# Fitting a nanobody to a MarR family regulator

How can a nanobody grip a surface where greasy, aromatic and charged side chains lie together? Burying nonpolar groups is generally favorable, but a polar group stripped of water needs a new partner. That problem arises on the helices and a stretch of loop in this target, a DNA-binding MarR family transcriptional regulator from the Terrabacteria group.

Target sequence: MTTSKRRRIPTRRELDIWRGHIETYDILRNRVETRLHRDSQLSTGDYRVLLALSEAEDHTLRSSTLAAHIEWERSRLSGHLGRMEKRGLVRREPCAEDARGSQVVLTEEGARAFHASTVPHLQAIKEIFVDAFTDEQLDVLGEATTALRAHLGLPPVVPGGKSPRPENRTSEA

Starting nanobody: QLQLVESGGGLVQAGGSMRLSCAASRNVEHRLVGWHRQAPGKQRELVAKIILDITDYADSVKGRFTISRDNTKNTVYLQMNSLKVEDTAVYYCAALAPIFPISYWGQGTQVTVSS

Here is the predicted structure of the unmutated complex.
């Protein structure tokens, strides 16, 4: 007779699903990064920096604010910005009021490179990932992702393409 | 985070025109900004989308609707011409980027087309 103890390890089926997910995600990430580099001569890190700057007032952010926006440690960002500056994509300016960093400014070349990269990057994501699924499969994947994020204590991500749930009371009346 | 506020809806006679506005709290030129609509009892549908200077439209509105963006005002517009009763819906805007959390939706604006 099997005891009432709860199962402590995954089944073989559950492990196969886990392995498929992790291995495929690693491949997916690498293919999107390769496409971004091939199409635009940008790394994923370059893209994150350029997007944040392009959305900022005067295309300028303090390095500490930028690090927080893209969730990098300041030392990692500092090294990456150095490489981007050497390529002419950004400029760093000293800030007397920023004892921990500098002010980062998007250059004209950086703006041009980022502008040219935006649509090809989205197309690569569609071709490599989105196009693999039916709309129903995308909905199920969104639900599974939401469940996993909740289990891990992460904030939810609203899946693209689904009907919104408006919170405006005037639209409900 | 990014905030989106729709405005410009209301009542219009069939054959009329109306312009919706989606005011963003930041520049959205490099985000995929879309107008969606949901009529009572129907599924939500994408109506038009814009990123940079690239636009695309649902077949049901092509030739009648125009999406545009004014970067100085951080505002995306939907110009709706030759309106039909079947265009009656709540219209929502949304902005998407692959690597940032998205403020997904405004509150919506009601468009009612009377015959």
């Amino acid at each position: 007779m099997t005891t009432s103890k709860r199962r402590r390890i995954p089944t073989r089926r559950e492990l196969d699903i886990w392995r498929g997910h992790i291995e495929t995600y690693d491949i997916l990430r690498n293919r999107v990064e390769t496409r971004l580099h091939r199409d635009s001569q940008l790394s994923t890190g370059d893209y994150r920096v350029l997007l944040a700057l392009s959305e900022a007032e005067d295309h300028t952010l303090r390095s500490s604010t930028l690090a927080a926006h893209i969730e990098w440690e300041r030392s990692r960002l500092s090294g990456h910005l150095g490489r981007m500056e050497k390529r002419g994509l950004v400029r760093r300016e000293p800030c007397a009021e920023d004892a921990r960093g500098s002010q980062v400014v998007l250059t004209e070349e950086g703006a041009r490179a980022f502008h040219a990269s935006t649509v090809p990057h989205l197309q690569a994501i569609k071709e490599i990932f989105v196009d693999a699924f039916t709309d129903e499969q995308l909905d199920v994947l969104g639900e599974a992702t939401t469940a996993l994020r909740a289990h891990l204590g992460l904030p939810p991500v609203v899946p693209g393409g689904k009907s919104p749930r408006p919170e405006n009371r005037t639209s409900e009346a | 985070q990014l905030q989106l506020v729709e405005s410009g809806g209301g009542l219009v006679q069939a054959g009329g025109s109306m312009r919706l506005s989606c005011a963003a709290s930041r520049n959205v030129e490099h985000r995929l900004v879309g107008w969606h609509r949901q009529a009572p009892g129907k599924q939500r549908e994408l109506v038009a989308k814009i990123i940079l200077d690239i636009t695309d439209y649902a077949d049901s509105v092509k030739g009648r609707f125009t999406i545009s963006r004014d970067n100085t005002k951080n505002t995306v517009y939907l110009q709706m011409n030759s309106l039909k009763v079947e265009d009656t819906a709540v219209y929502y805007c949304a902005a998407l980027a692959p690597i940032f959390p998205i403020s997904y939706w405004g509150q919506g604006t009601q468009v009612t087309v009377s015959s």

All structures here are modelled, and every effect on binding comes from a computed interface score rather than an experiment. Numbering runs sequentially along each chain, not by an antibody scheme. Each step makes one change to the incumbent, the best design so far.

## 1. His30Gly

What happens if the binder's CDR1 residue His30 loses its side chain? Its contacts are unknown, since the starting design cannot be placed reliably on the target.

Computed binding goes down, and the start remains the incumbent. The variant's placement is also uncertain, so no contact explains the loss.

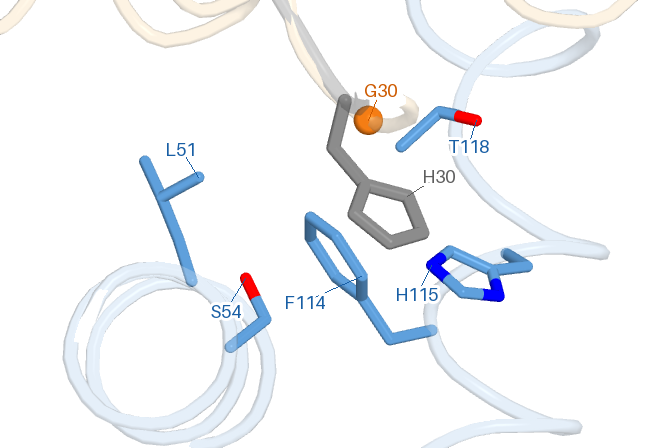
His30Gly with target Leu51, Ser54, Phe114, His115 and Thr118; close-ups show the old side chain in gray, the new in orange and target residues in blue. The close-ups each come from a single predicted structure, whose polar contacts are dashed; some don't hold up in repeat predictions, and the text doesn't count them.

## 2. Arg31Lys

Can lysine stand in for Arg31 of CDR1, whose partners are likewise unknown?

The change is predicted to be harmful, so arginine stays. Neither design docks convincingly, but the result suggests that positive charge alone is not enough.

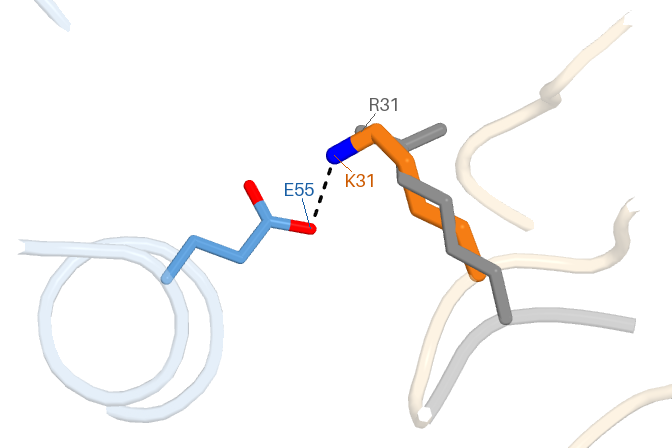
Arg31Lys with target Glu55.

## 3. Phe100Asp

What if Phe100 in CDR3, also without assignable contacts, becomes a small, acidic aspartate?

Computed binding goes up sharply, giving a new incumbent with a credible pose. Asp100 makes no consistent contact with the target, so the benefit may lie in removing an obstructive ring or altering the loop's shape.

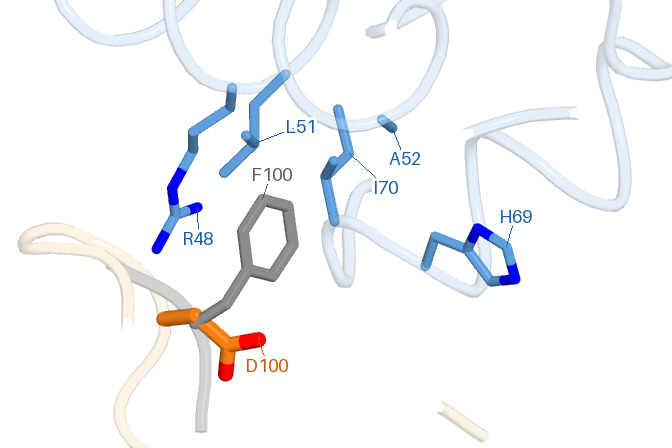
Phe100Asp with target Arg48, Leu51, Ala52, His69 and Ile70.

## 4. Pro98Leu

Pro98 of CDR3 rests against target His121 and Ile125. How does leucine compare?

It is inferior by the score, and proline stays. The binder shifts: Leu98 meets target His121 and Leu122, binder Ile99 gains His121, and framework Trp105 leaves target Val158. Proline's rigid ring may help shape the loop.

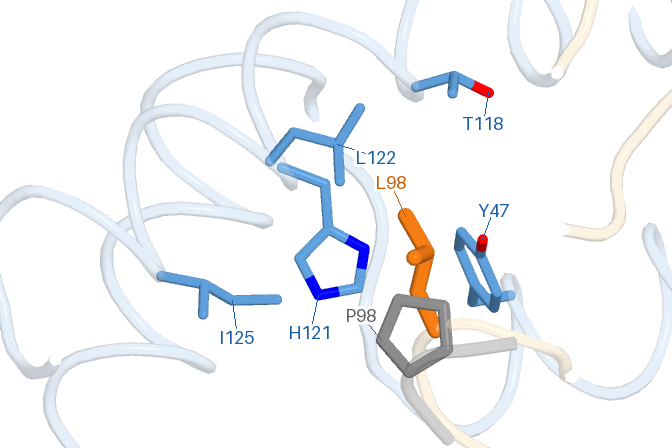
Pro98Leu with target Tyr47, Thr118, His121, Leu122 and Ile125.

## 5. Arg26Tyr

Arg26 of CDR1 lies against target Glu55 and forms a salt bridge with it. What does tyrosine do here?

Computed binding goes down, so Arg26 is kept. Tyr26 still touches Glu55 but cannot pair charges with it. The shifted pose adds contacts with target Thr44, His115 and His121, apparently too little compensation.

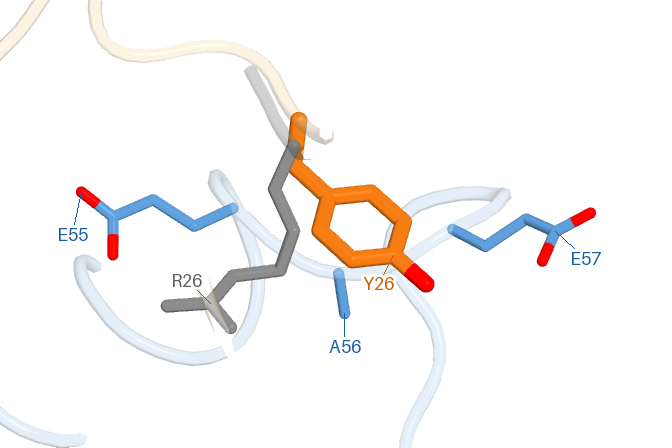
Arg26Tyr with target Glu55, Ala56 and Glu57.

## 6. His30Gly

With Asp100 in place, the binder's His30 leans on target Phe114. How does glycine fare in this setting?

It is predicted to be very harmful and is discarded. The variant has no dependable pose, plausibly because glycine removes a ring contact and loosens CDR1.

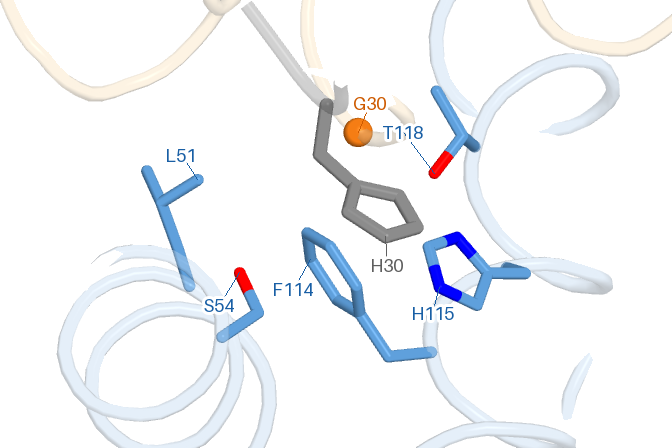
His30Gly with target Leu51, Ser54, Phe114, His115 and Thr118.

## 7. Asn27Gln

Asn27 of CDR1 only grazes target Ser54 and Glu55. What follows from lengthening it to glutamine?

The change is predicted to be harmless but brings no clear gain, so Asn27 stays. In an altered pose, Gln27 hydrogen-bonds to the Ser54 backbone and binder Ile99 reaches target Thr44. The new bond may merely replace one to water.

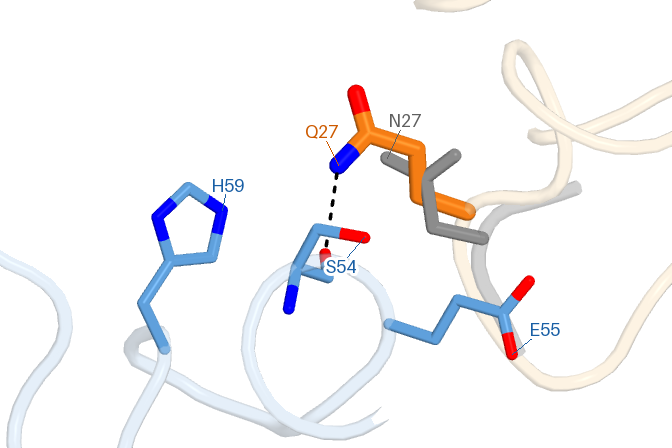
Asn27Gln with target Ser54, Glu55 and His59.

## 8. Arg31Ile

The binder's Arg31 presses against target Glu55 in a salt bridge. What if it becomes isoleucine?

The variant is far inferior by the score, and the incumbent stands. No trustworthy pose remains, probably because a short, nonpolar side chain cannot partner the carboxylate.

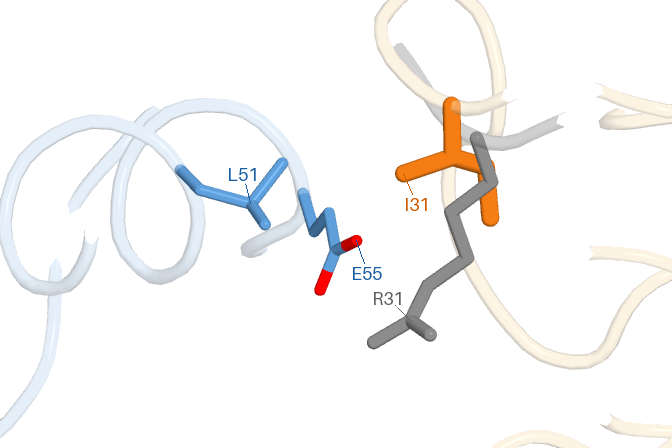
Arg31Ile with target Leu51 and Glu55.

## 9. His30Met

How does flexible, nonpolar methionine perform in place of the binder's His30, against target Phe114?

Computed binding goes down steeply, so histidine stays. The binder's placement becomes uncertain. Together with the glycine results, this suggests that histidine's flat shape or polarity matters beyond its bulk.

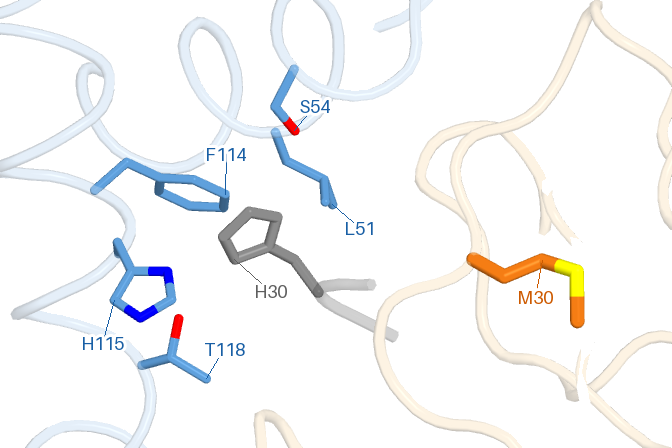
His30Met, laid onto the earlier design's pose, with target Leu51, Ser54, Phe114, His115 and Thr118.

## 10. Ile99Leu

Ile99 of CDR3 contacts target Tyr47 and Arg48. Does switching to its isomer, leucine, matter?

The change is predicted to be helpful and joins the incumbent. Leu99 sits against target Thr44, Tyr47 and His121, perhaps fitting better because it branches farther from the backbone. The gain comes although the binder moves, losing the salt bridge from its Arg26 to Glu55 and the contact of its Trp105 with Val158.

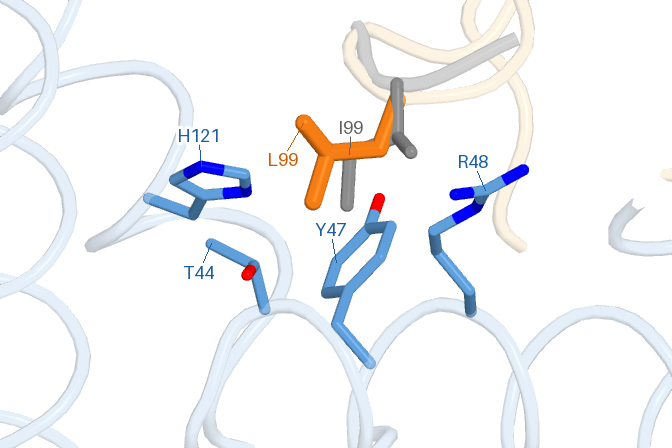
Ile99Leu with target Thr44, Tyr47, Arg48 and His121.

## 11. Ile51Met

Ile51 of CDR2 nestles against target Thr118 and Leu122. What is the effect of unbranched methionine?

Computed binding goes down markedly, and isoleucine is retained. Met51 touches the same residues in a shifted pose, so the partners alone do not explain the drop. A stiffer, branched side chain may fit more snugly.

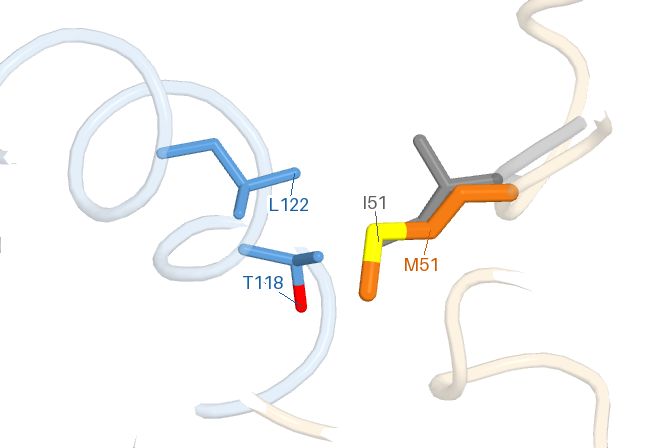
Ile51Met with target Thr118 and Leu122.

## 12. Ile102Arg

Ile102 of CDR3 has no lasting contact with the target. What happens when it becomes arginine?

This variant is superior by the score and becomes the incumbent. Arg102 hydrogen-bonds to the backbone of target His69, and the pose adjusts, returning binder Trp105 to target Val158. Arginine's long reach and polar tip probably supply what isoleucine cannot.

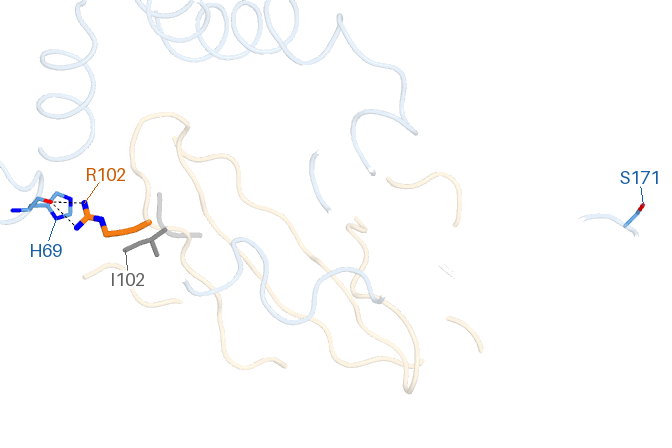
Ile102Arg with target His69 and Ser171.

## 13. Arg31Tyr

The binder's Arg31 still forms its salt bridge with target Glu55. Can tyrosine take over?

The change is predicted to be strongly harmful and is dropped. The variant finds no reliable pose. With lysine and isoleucine also inferior, this position appears to need arginine's combination of charge, reach and hydrogen-bond geometry.

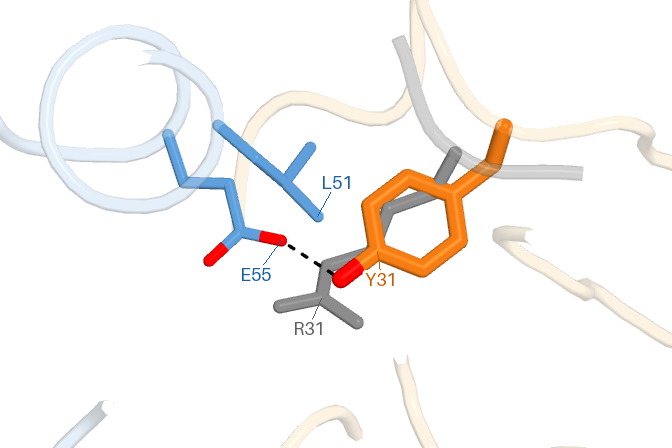
Arg31Tyr with target Leu51 and Glu55.

## 14. Leu99Ile

The binder's Leu99 touches target Thr44, Tyr47 and His121. How does isoleucine compare now that Arg102 is present?

It is inferior by the score, so leucine stays. Ile99 keeps Tyr47 and His121 but trades Thr44 for target Arg48 as the pose moves. Leucine leads in both backgrounds, which points to a preference for its shape.

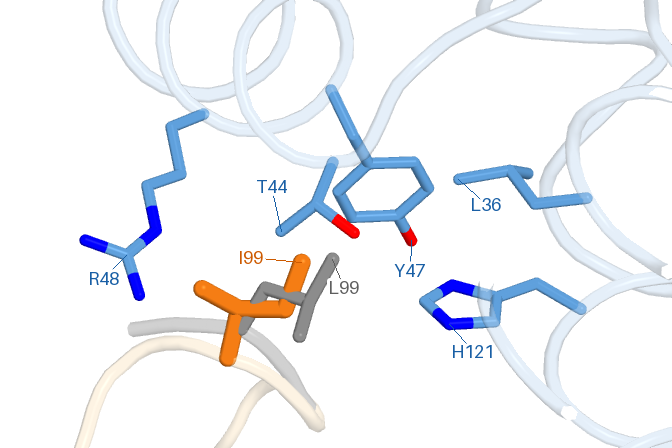
Leu99Ile with target Leu36, Thr44, Tyr47, Arg48 and His121.

## 15. Pro98Met

The binder's Pro98 now meets target His121, Leu122 and Ile125. What does methionine do in its place?

Computed binding goes down substantially, and proline remains. Met98 keeps those partners, while binder Ala97 and Leu99 gain target Leu51 and Arg48, respectively. Contacts do not account for the loss; as with leucine here, giving up proline's backbone restraint is a plausible cost.

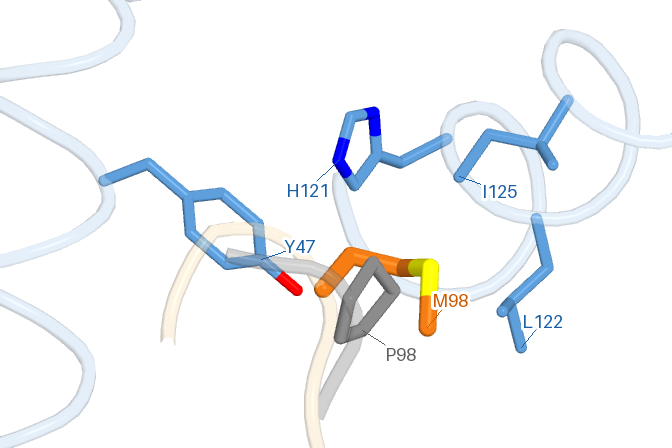
Pro98Met with target Tyr47, His121, Leu122 and Ile125.

## 16. Glu29Val

Glu29 of CDR1 just brushes target His115. What if it becomes valine?

Computed binding is essentially unchanged, and the incumbent keeps Glu29. Val29 has no regular partner on the target, suggesting that this position contributes little.

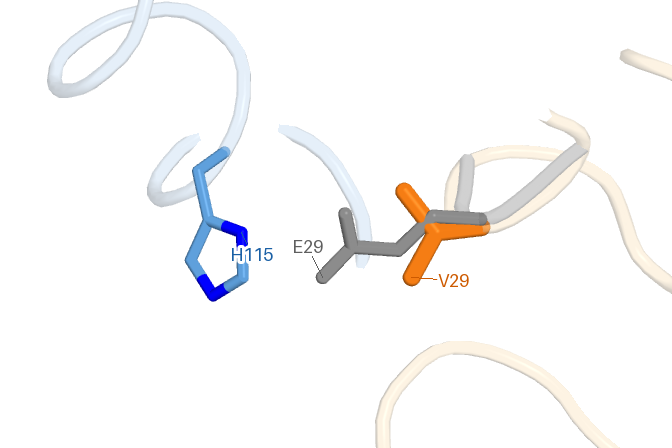
Glu29Val with target His115.

## What this target wants

The best design carries Phe100Asp, Ile99Leu and Ile102Arg. It is far superior to the start by the score, and its interface is predicted with confidence.

Final nanobody: QLQLVESGGGLVQAGGSMRLSCAASRNVEHRLVGWHRQAPGKQRELVAKIILDITDYADSVKGRFTISRDNTKNTVYLQMNSLKVEDTAVYYCAALAPLDPRSYWGQGTQVTVSS

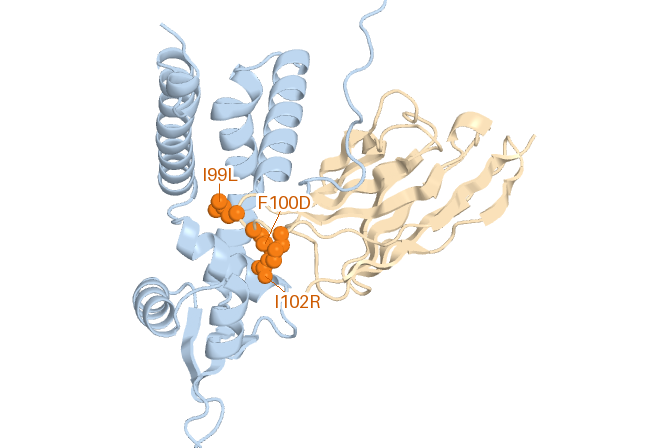
The whole final complex, with the target pale blue, the binder pale orange and the side chains that differ from the start as orange spheres.

In CDR1, the predictions favor Arg31 paired with target Glu55, and His30 resting on target Phe114 while hydrogen-bonding to the neighboring His115. Arginine is also preferred to tyrosine at binder position 26, although its salt bridge does not persist.

For nonpolar packing, they favor particular shapes: branched Ile51 against target Thr118 and Leu122, rigid Pro98 against target His121, Leu122 and Ile125, and Leu99 against target Thr44, Tyr47 and His121. Farther along CDR3, they prefer charged Asp100 and Arg102 to the hydrophobic originals.

The binder's Leu52 and Ile54 add helix contacts, and its framework Gln43, Arg44 and Trp105 engage the target loop from Val158 to Lys162, but no step tests these positions. Binder positions 27 and 29 each tolerate the one change tried.

The predictions argue against replacing the binder's His30 or Arg31, putting flexible methionine at position 51 or 98, and judging any change by its added contacts alone.